Engineer: The target is a STAS-like domain-containing protein from Conexibacter.

Target sequence: MGVSTTHTTIRPADLFGPVLVGRDEAADLRRDVEQRVEAGERVVFDFSGVVALAPSFADELLAKLPPHALDGGKVAVEHLDRSSSGLVEMAISRRR

Starting nanobody, numbered sequentially along the chain: QVQLVESGGGLVQAGGSLRLSCAASGFTSSSLAIYWYRQAPGKEREWVAAIILISGITRYADSVKGRFTISRDNAKNTVYLQMNSLKPEDTAVYYCNVIVEDDDGEFYRYWGQGTQVTVSA

Predicted structure:
Amino acid sequence: MGVSTTHTTIRPADLFGPVLVGRDEAADLRRDVEQRVEAGERVVFDFSGVVALAPSFADELLAKLPPHALDGGKVAVEHLDRSSSGLVEMAISRRR
Amino acid sequence: QVQLVESGGGLVQAGGSLRLSCAASGFTSSSLAIYWYRQAPGKEREWVAAIILISGITRYADSVKGRFTISRDNAKNTVYLQMNSLKPEDTAVYYCNVIVEDDDGEFYRYWGQGTQVTVSA
């Protein structure tokens, strides 16, 4: 494991299965990601395998991240379908 | 409030099969999905299979794909986990849970008490 590998891919469906709900689970994951970002890591959320994403989960996991994490490119999102992307964008906009 | 009771656990030799049942007191329209989780000694609880109740979509963790099948019977209040080609590493307490949406749009899980599965070499 080299010092140059600061990129981590997290697949929420691997952790929680196909249905992403529950603010407690999202908050725990967000706190882990915040620690990684503060330590200089980049994190990619890969939403492959997700069948349903609750607005409250998206809010807790992504909208509550510090703006510099998302806007600064430290946290990226992949494989999020169009409707879920809209939920995420709406949740973020409500907090800014 | 939904109550869940798991059954069907036991001792089985490697390569064998078991069928677990998760009997619910009643699913409602706010019951979204049933999961099976497992927890082996000294390990974190992990999900293994899920079924979305309205659509019937099923998903499996990589470690059990092709060996485990989640299904729902016609009565709608029981979900099964058919476990085939069992391995010693499948030894765990198996829990079911249901995801429920409340009137405020918040989601929470109700958990059963668990059933022990032991797979001998």

Analyst: All structures and binding effects here, however believable, are computed rather than measured.

Engineer: What does Tyr35Phe + Ile57Tyr + Phe107Tyr do to the binder?

Analyst: Tyr35, in CDR1, lies against the target's Phe16 to Val19 stretch and hydrogen-bonds to the backbone at both ends. Ile57 touches target Val51, and Phe107 meets target Val21 and Ala54. The variant is a far poorer predicted binder, with no reliable pose. Losing the Tyr35 hydroxyl is a plausible cause, but the substitutions cannot be separated.

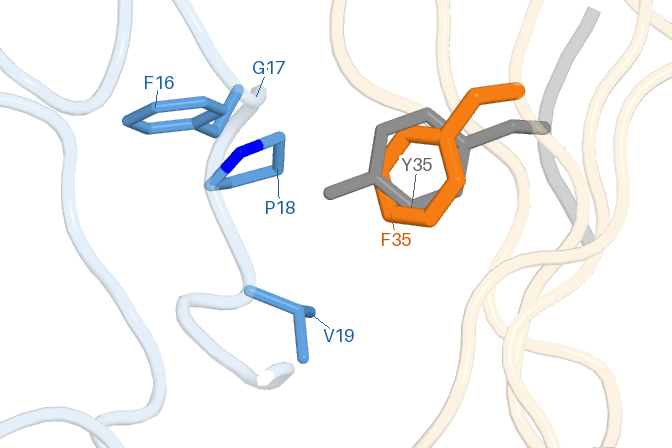
Tyr35Phe beside target Phe16 to Val19, with the old side chain gray, the new one orange and target residues blue. Throughout, dashed lines are the polar contacts of just the one model drawn; the text counts only contacts that most of the models share.

Engineer: What about Ile99Leu + Arg109Ala, in CDR3?

Analyst: Ile99 rests on target Val19 and Val21, while Arg109 forms a salt bridge with target Glu25. The modelled interaction gets much weaker, and the binder cannot be placed with confidence. Either the missing charge or leucine's different branching could be responsible.

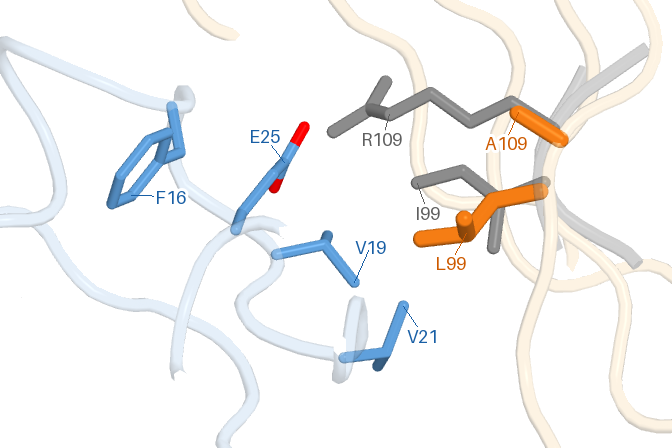
Ile99Leu + Arg109Ala near target Val19, Val21 and Glu25.

Engineer: And Ala50Ser alone?

Analyst: Ala50, in CDR2, sits against target Pro18. The serine version is predicted to bind far more weakly. There is no dependable structure to inspect, but a hydroxyl may be costly to bury against the nonpolar proline ring.

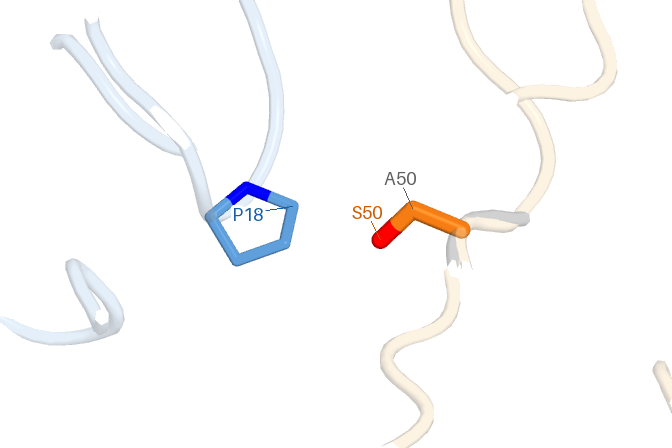
Ala50Ser by target Pro18, with the variant laid onto the earlier design's pose.

Engineer: How does Ile99Val fare?

Analyst: It trims a carbon from the isoleucine touching target Val19 and Val21. The modelled interaction gets stronger, and this becomes the parent, the design that later substitutions build on. Valine keeps both contacts, while binder Glu106 gains a hydrogen bond to the target's Ser56 backbone and Phe107 reaches target Val19. Some contacts go, including the salt bridge to target Glu25 and binder Trp47's hydrogen bond to target Ala13. The smaller side chain may let CDR3 settle differently.

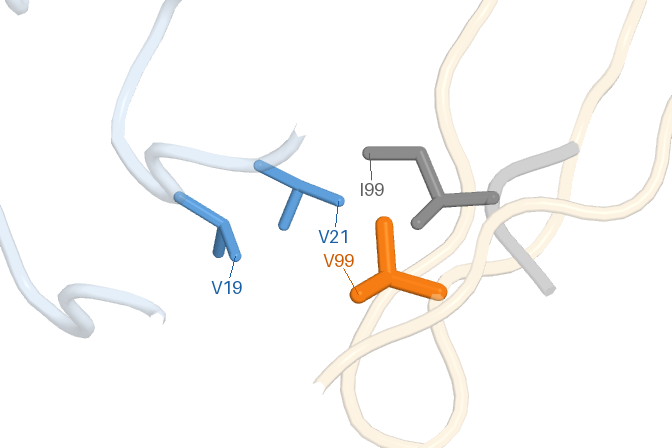
Ile99Val with target Val19 and Val21.

Engineer: On that parent, what does Phe107Tyr do?

Analyst: Phe107 covers target Val19, Val21, Ala52, Leu53 and Ala54. Predicted binding is about the same, so the parent stays. Tyrosine gives up target Val19 and Leu53 but adds Pro55, which suggests that either ring suits this nonpolar patch.

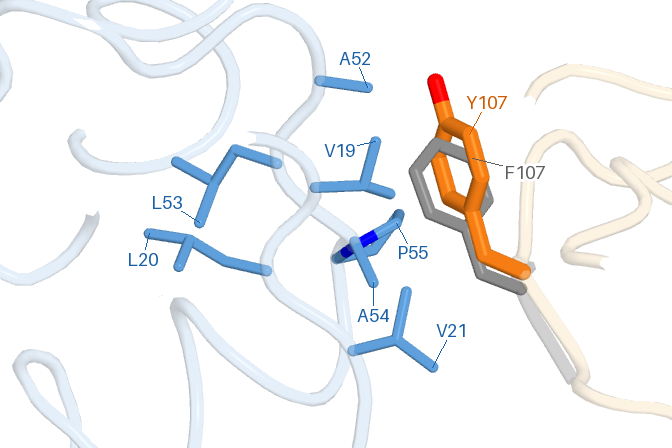
Phe107Tyr among target Val19 to Val21 and Ala52 to Pro55.

Engineer: And Arg109Phe?

Analyst: In this parent, Arg109 leans on target Val21. Phenylalanine makes a much poorer predicted binder, without a trustworthy pose. A hydrophobic ring is apparently no substitute for arginine's flexible chain and charged tip, even beside a valine.

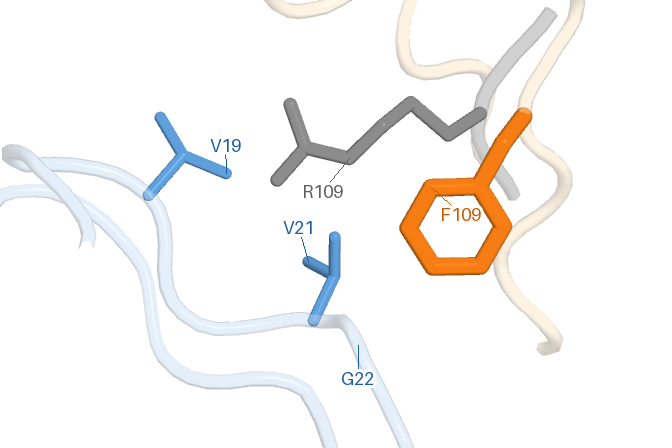
Arg109Phe near target Val19, Val21 and Gly22.

Engineer: What happens with Arg59Thr + Glu106Val + Arg109Met?

Analyst: Arg59 touches target Pro18, and Arg109 target Val21. Glu106 lies against target Pro55 and hydrogen-bonds to Ser56. This design is predicted to bind far more weakly, and its placement is uncertain. Valine cannot make glutamate's side-chain hydrogen bonds, though losing either arginine may matter as much.

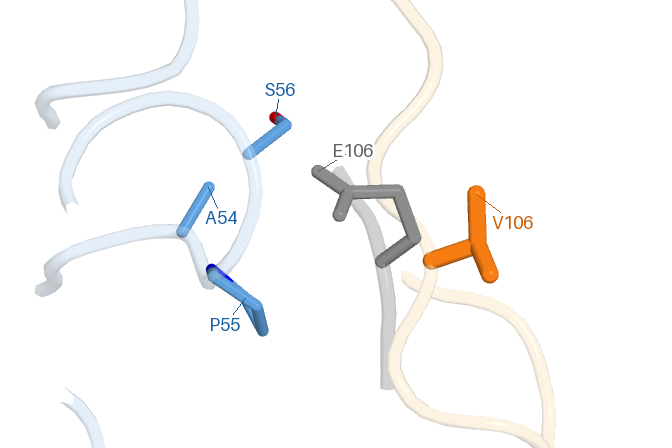
Glu106Val beside target Ala54, Pro55 and Ser56.

Engineer: What about Leu32Tyr + Phe107Trp?

Analyst: Leu32, in CDR1, has no consistent contact, while Phe107 occupies the patch around target Val21 and Ala54. The pair is predicted to bind more tightly and is carried forward. Tyr32 reaches target Val19 and Ala52, and Trp107 covers target Val19, Val21 and Ala54. Binder Arg109 gains a hydrogen bond to the target's Val19 backbone, while Glu106 loses its bond to the Ser56 backbone. Broader aromatic coverage probably helps, though neither substitution is tested alone.

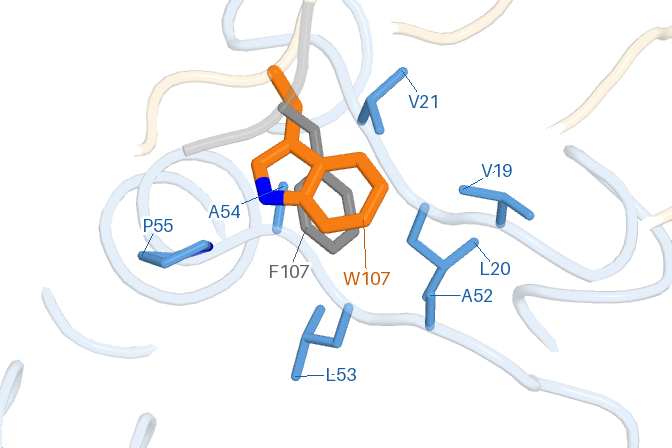
Phe107Trp among target Val19 to Val21 and Ala52 to Pro55.

Engineer: How does Gly56Asp + Thr58Ile + Trp107Tyr compare?

Analyst: The binder's Gly56 and Thr58 make no lasting target contact, and Trp107 sits as just described. The result is a better predicted binder and the new parent. Asp56 and Ile58 also lack steady contacts, Tyr107 touches target Val21, Ala52 and Ala54, and Glu106 again hydrogen-bonds to both backbone and side chain of target Ser56. The smaller ring may help its neighbour into place, but indirect CDR2 effects are also possible.

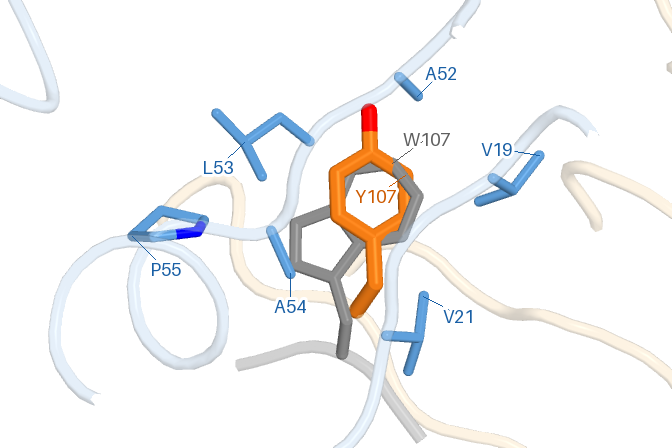
Trp107Tyr with target Val19, Val21 and Ala52 to Pro55.

Engineer: And Glu106Ser + Arg109Leu?

Analyst: Glu106 holds target Ser56, and Arg109 rests on target Val21. The modelled interaction becomes much weaker. Leu109 still touches that valine, but Ser106 has no stable partner and Tyr107 loses target Ala52. Serine is probably too short to span the gap, and the missing arginine may add to the cost.

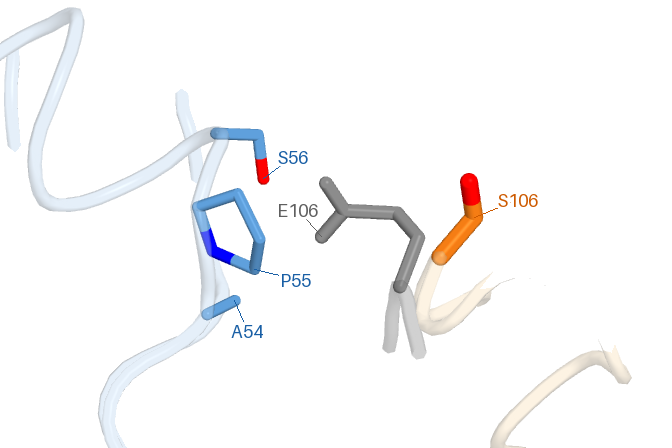
Glu106Ser beside target Ala54, Pro55 and Ser56.

Engineer: What does Arg59Leu do by itself?

Analyst: Arg59 lies against target Pro18. With leucine, the nanobody is predicted to bind more weakly. The proline contact survives, so the contacts do not explain the decline.

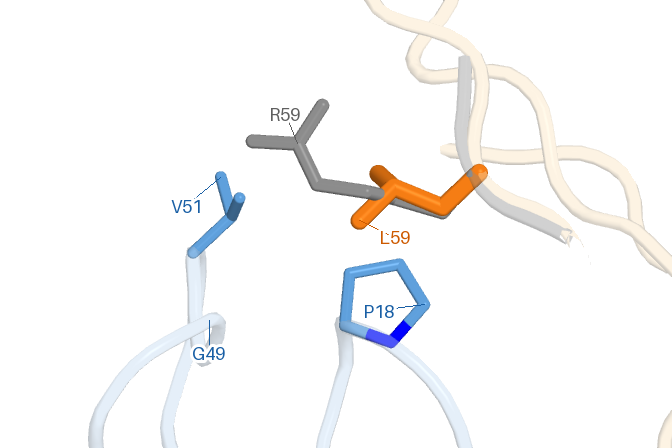
Arg59Leu near target Pro18, Gly49 and Val51.

Engineer: What comes of Tyr32Phe + Tyr35Val + Arg109Thr?

Analyst: Tyr32 touches target Val19 and Ala52, Tyr35 bonds to the target backbone at Phe16 and Val19, and Arg109 meets target Val21. This is a far poorer predicted binder, and it docks differently. Phe32 lies on target Ala52 and Ala54, Val35 only grazes target Val19, and Thr109 has no regular contact. Losing the backbone anchor could explain the shift.

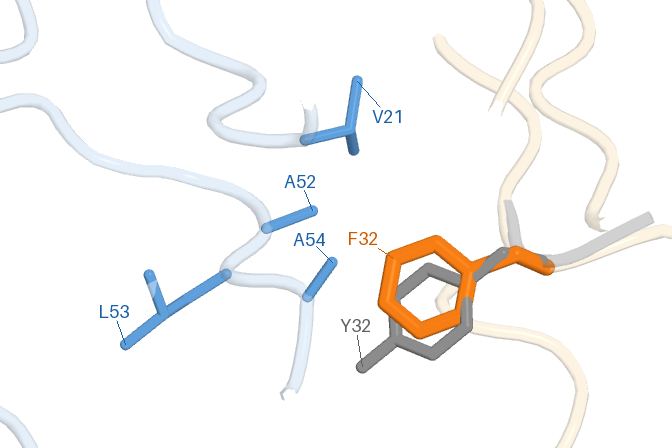
Tyr32Phe near target Val21 and Ala52 to Ala54, with the old binder laid onto the new pose.

Engineer: And Tyr107Phe?

Analyst: Tyr107 sits on target Val21, Ala52 and Ala54. The modelled interaction is essentially unchanged, and the parent keeps tyrosine. Phenylalanine touches the same residues, again suggesting that the hydroxyl adds little here.

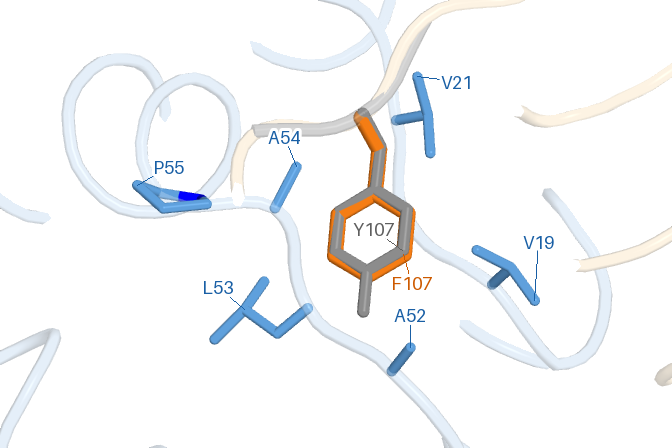
Tyr107Phe with target Val19, Val21 and Ala52 to Pro55.

Engineer: How about Ile52Thr + Arg109Gln?

Analyst: The binder's Ile52 only brushes target Pro18, Val19 and Val51, while Arg109 contacts target Val21. Predicted binding is far weaker. Thr52 still skims target Val19 and Val51, and Gln109 keeps target Val21, so the contacts say little about why. Lost charge at 109 or added polarity at 52 might contribute.

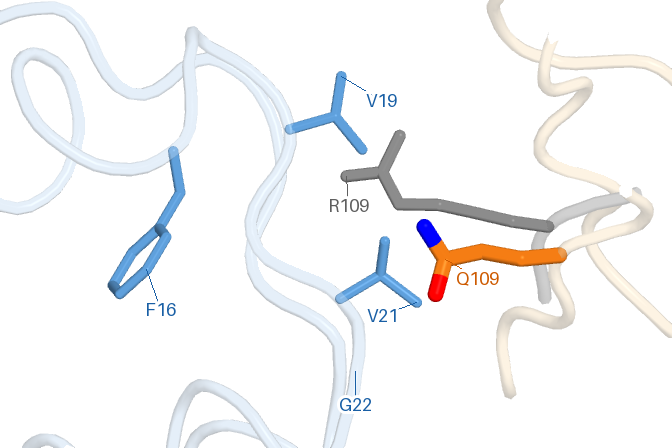
Arg109Gln near target Phe16, Val19, Val21 and Gly22.

Engineer: What does the round with Tyr35Phe + Gly105Tyr + Glu106Ser show?

Analyst: Tyr35 hydrogen-bonds to target Phe16 and Val19, Gly105 lightly touches target Pro55, and Glu106 bonds to target Ser56. The variant is predicted to bind much more weakly, and no convincing pose emerges. It probably disrupts hydrogen bonding at both sites, and replacing glycine may also constrain CDR3.

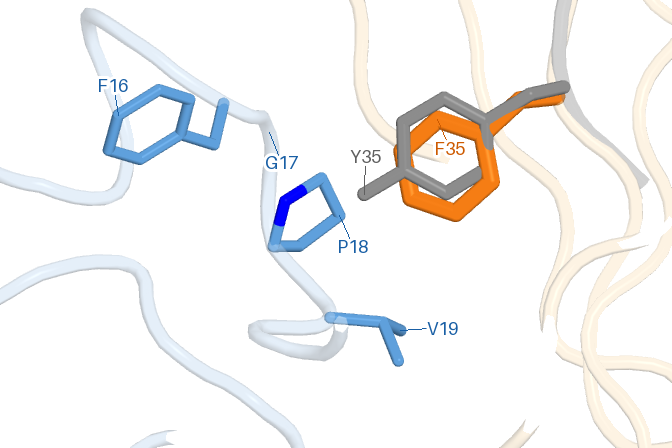
Tyr35Phe beside target Phe16, Gly17, Pro18 and Val19.

Engineer: And Tyr35Trp on its own?

Analyst: Tyr35 fits against target Gly17, Pro18 and Val19 while making its backbone bonds. The modelled interaction gets far weaker, leaving the pose unresolved. An aromatic ring alone seems insufficient: tryptophan is bulkier and is unlikely to put a polar group where tyrosine's hydroxyl sits.

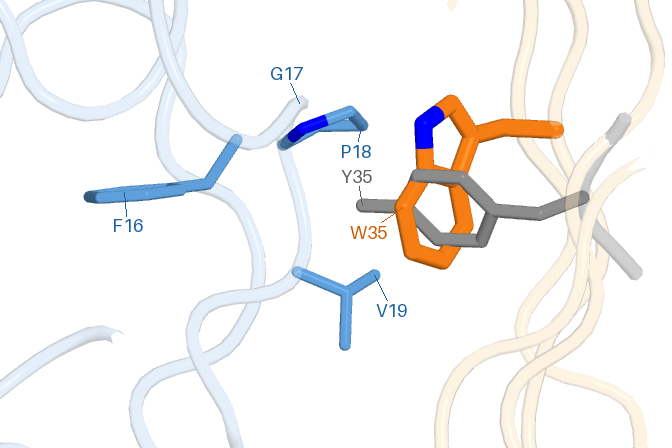
Tyr35Trp beside target Phe16 to Val19.

Engineer: What about Tyr32Leu + Val99Ile + Arg109Phe?

Analyst: Tyr32 covers target Val19 and Ala52, Val99 now only grazes target Val19 and Val21, and Arg109 meets target Val21. The combination is a much poorer predicted binder. Leu32 hardly reaches target Val19, Ile99 contacts both valines, and Phe109 touches target Val21 and Gly22. Binder Glu106 loses target Ser56 entirely. That mirrors the Ile99Val round and hints that position 99 influences how CDR3 sits, though it is not isolated here.

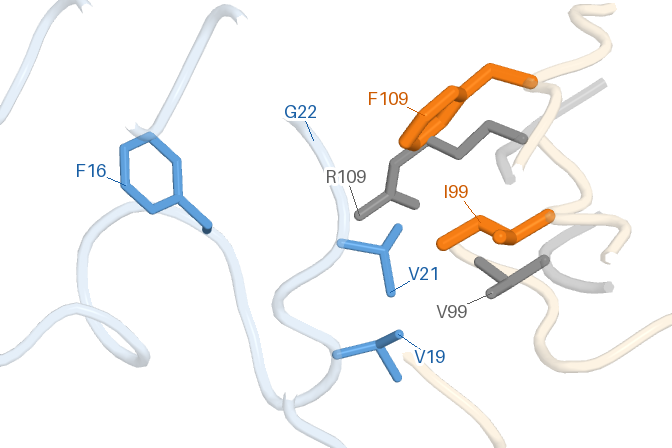
Val99Ile + Arg109Phe near target Phe16, Val19, Val21 and Gly22.

Engineer: And Tyr32Phe + Tyr35Val + Tyr107Trp?

Analyst: Tyr32 lies on target Val19 and Ala52, Tyr35 grips the target's Phe16 to Val19 stretch, and Tyr107 covers target Val21, Ala52 and Ala54. The design is predicted to bind far more weakly. Trp107 spreads onto target Leu53 and Pro55, but Phe32 just brushes target Ala52 and Val35 keeps only target Val19. Binder Tyr37 picks up a bond to the target's Phe16 backbone, while the backbone bonds to target Asp14 and Ser56 disappear. Extra packing apparently cannot make up for the lost anchors.

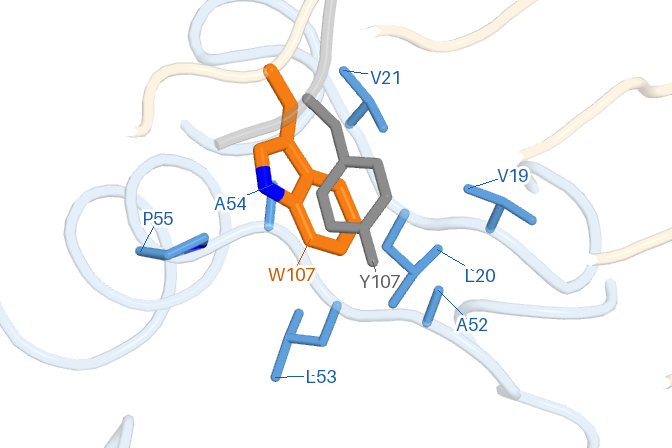
Tyr107Trp among target Val19 to Val21 and Ala52 to Pro55.

Engineer: Which design comes out best overall?

Analyst: The one carrying Leu32Tyr + Gly56Asp + Thr58Ile + Ile99Val + Phe107Tyr. It is a far better predicted binder than the start, with a confidently modelled interface.

Its sequence: QVQLVESGGGLVQAGGSLRLSCAASGFTSSSYAIYWYRQAPGKEREWVAAIILISDIIRYADSVKGRFTISRDNAKNTVYLQMNSLKPEDTAVYYCNVVVEDDDGEYYRYWGQGTQVTVSA

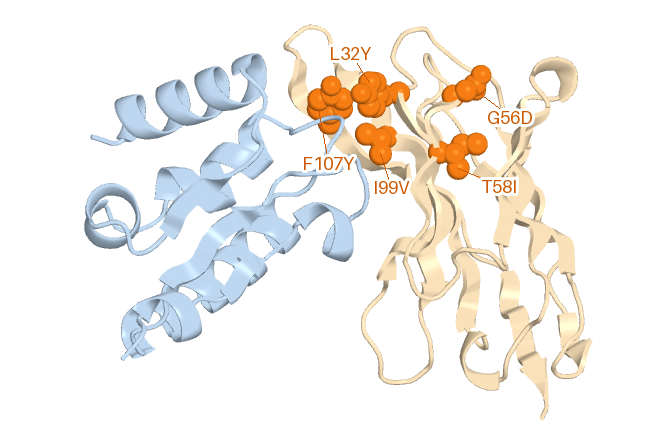
The whole final complex, with the target pale blue, the binder pale orange and side chains that differ from the start as orange spheres.

Engineer: So what does this target want from a binder?

Analyst: The predictions favor nonpolar packing on its loops, secured by hydrogen bonds to its backbone. Around target Pro18, they favor Tyr35, a small nonpolar Ala50 and Arg59, alongside framework Trp47, which bonds to the target's Asp14 backbone but is never varied.

Over target Val19, Val21, Ala52 and Ala54, they favor Tyr32 and an aromatic residue at 107, where tyrosine and phenylalanine do equally well. Elsewhere in CDR3, they prefer valine to isoleucine at 99, with a glutamate at 106 long enough to reach target Ser56. The evidence for 32 and 106 comes only from combined substitutions, and the contribution of binder Asp56 and Ile58 is unresolved.

The predictions argue against serine at 50, leucine at 59 and shortening Glu106. They also disfavor replacing Tyr35 or Arg109: every round that changes either gives much weaker modelled binding.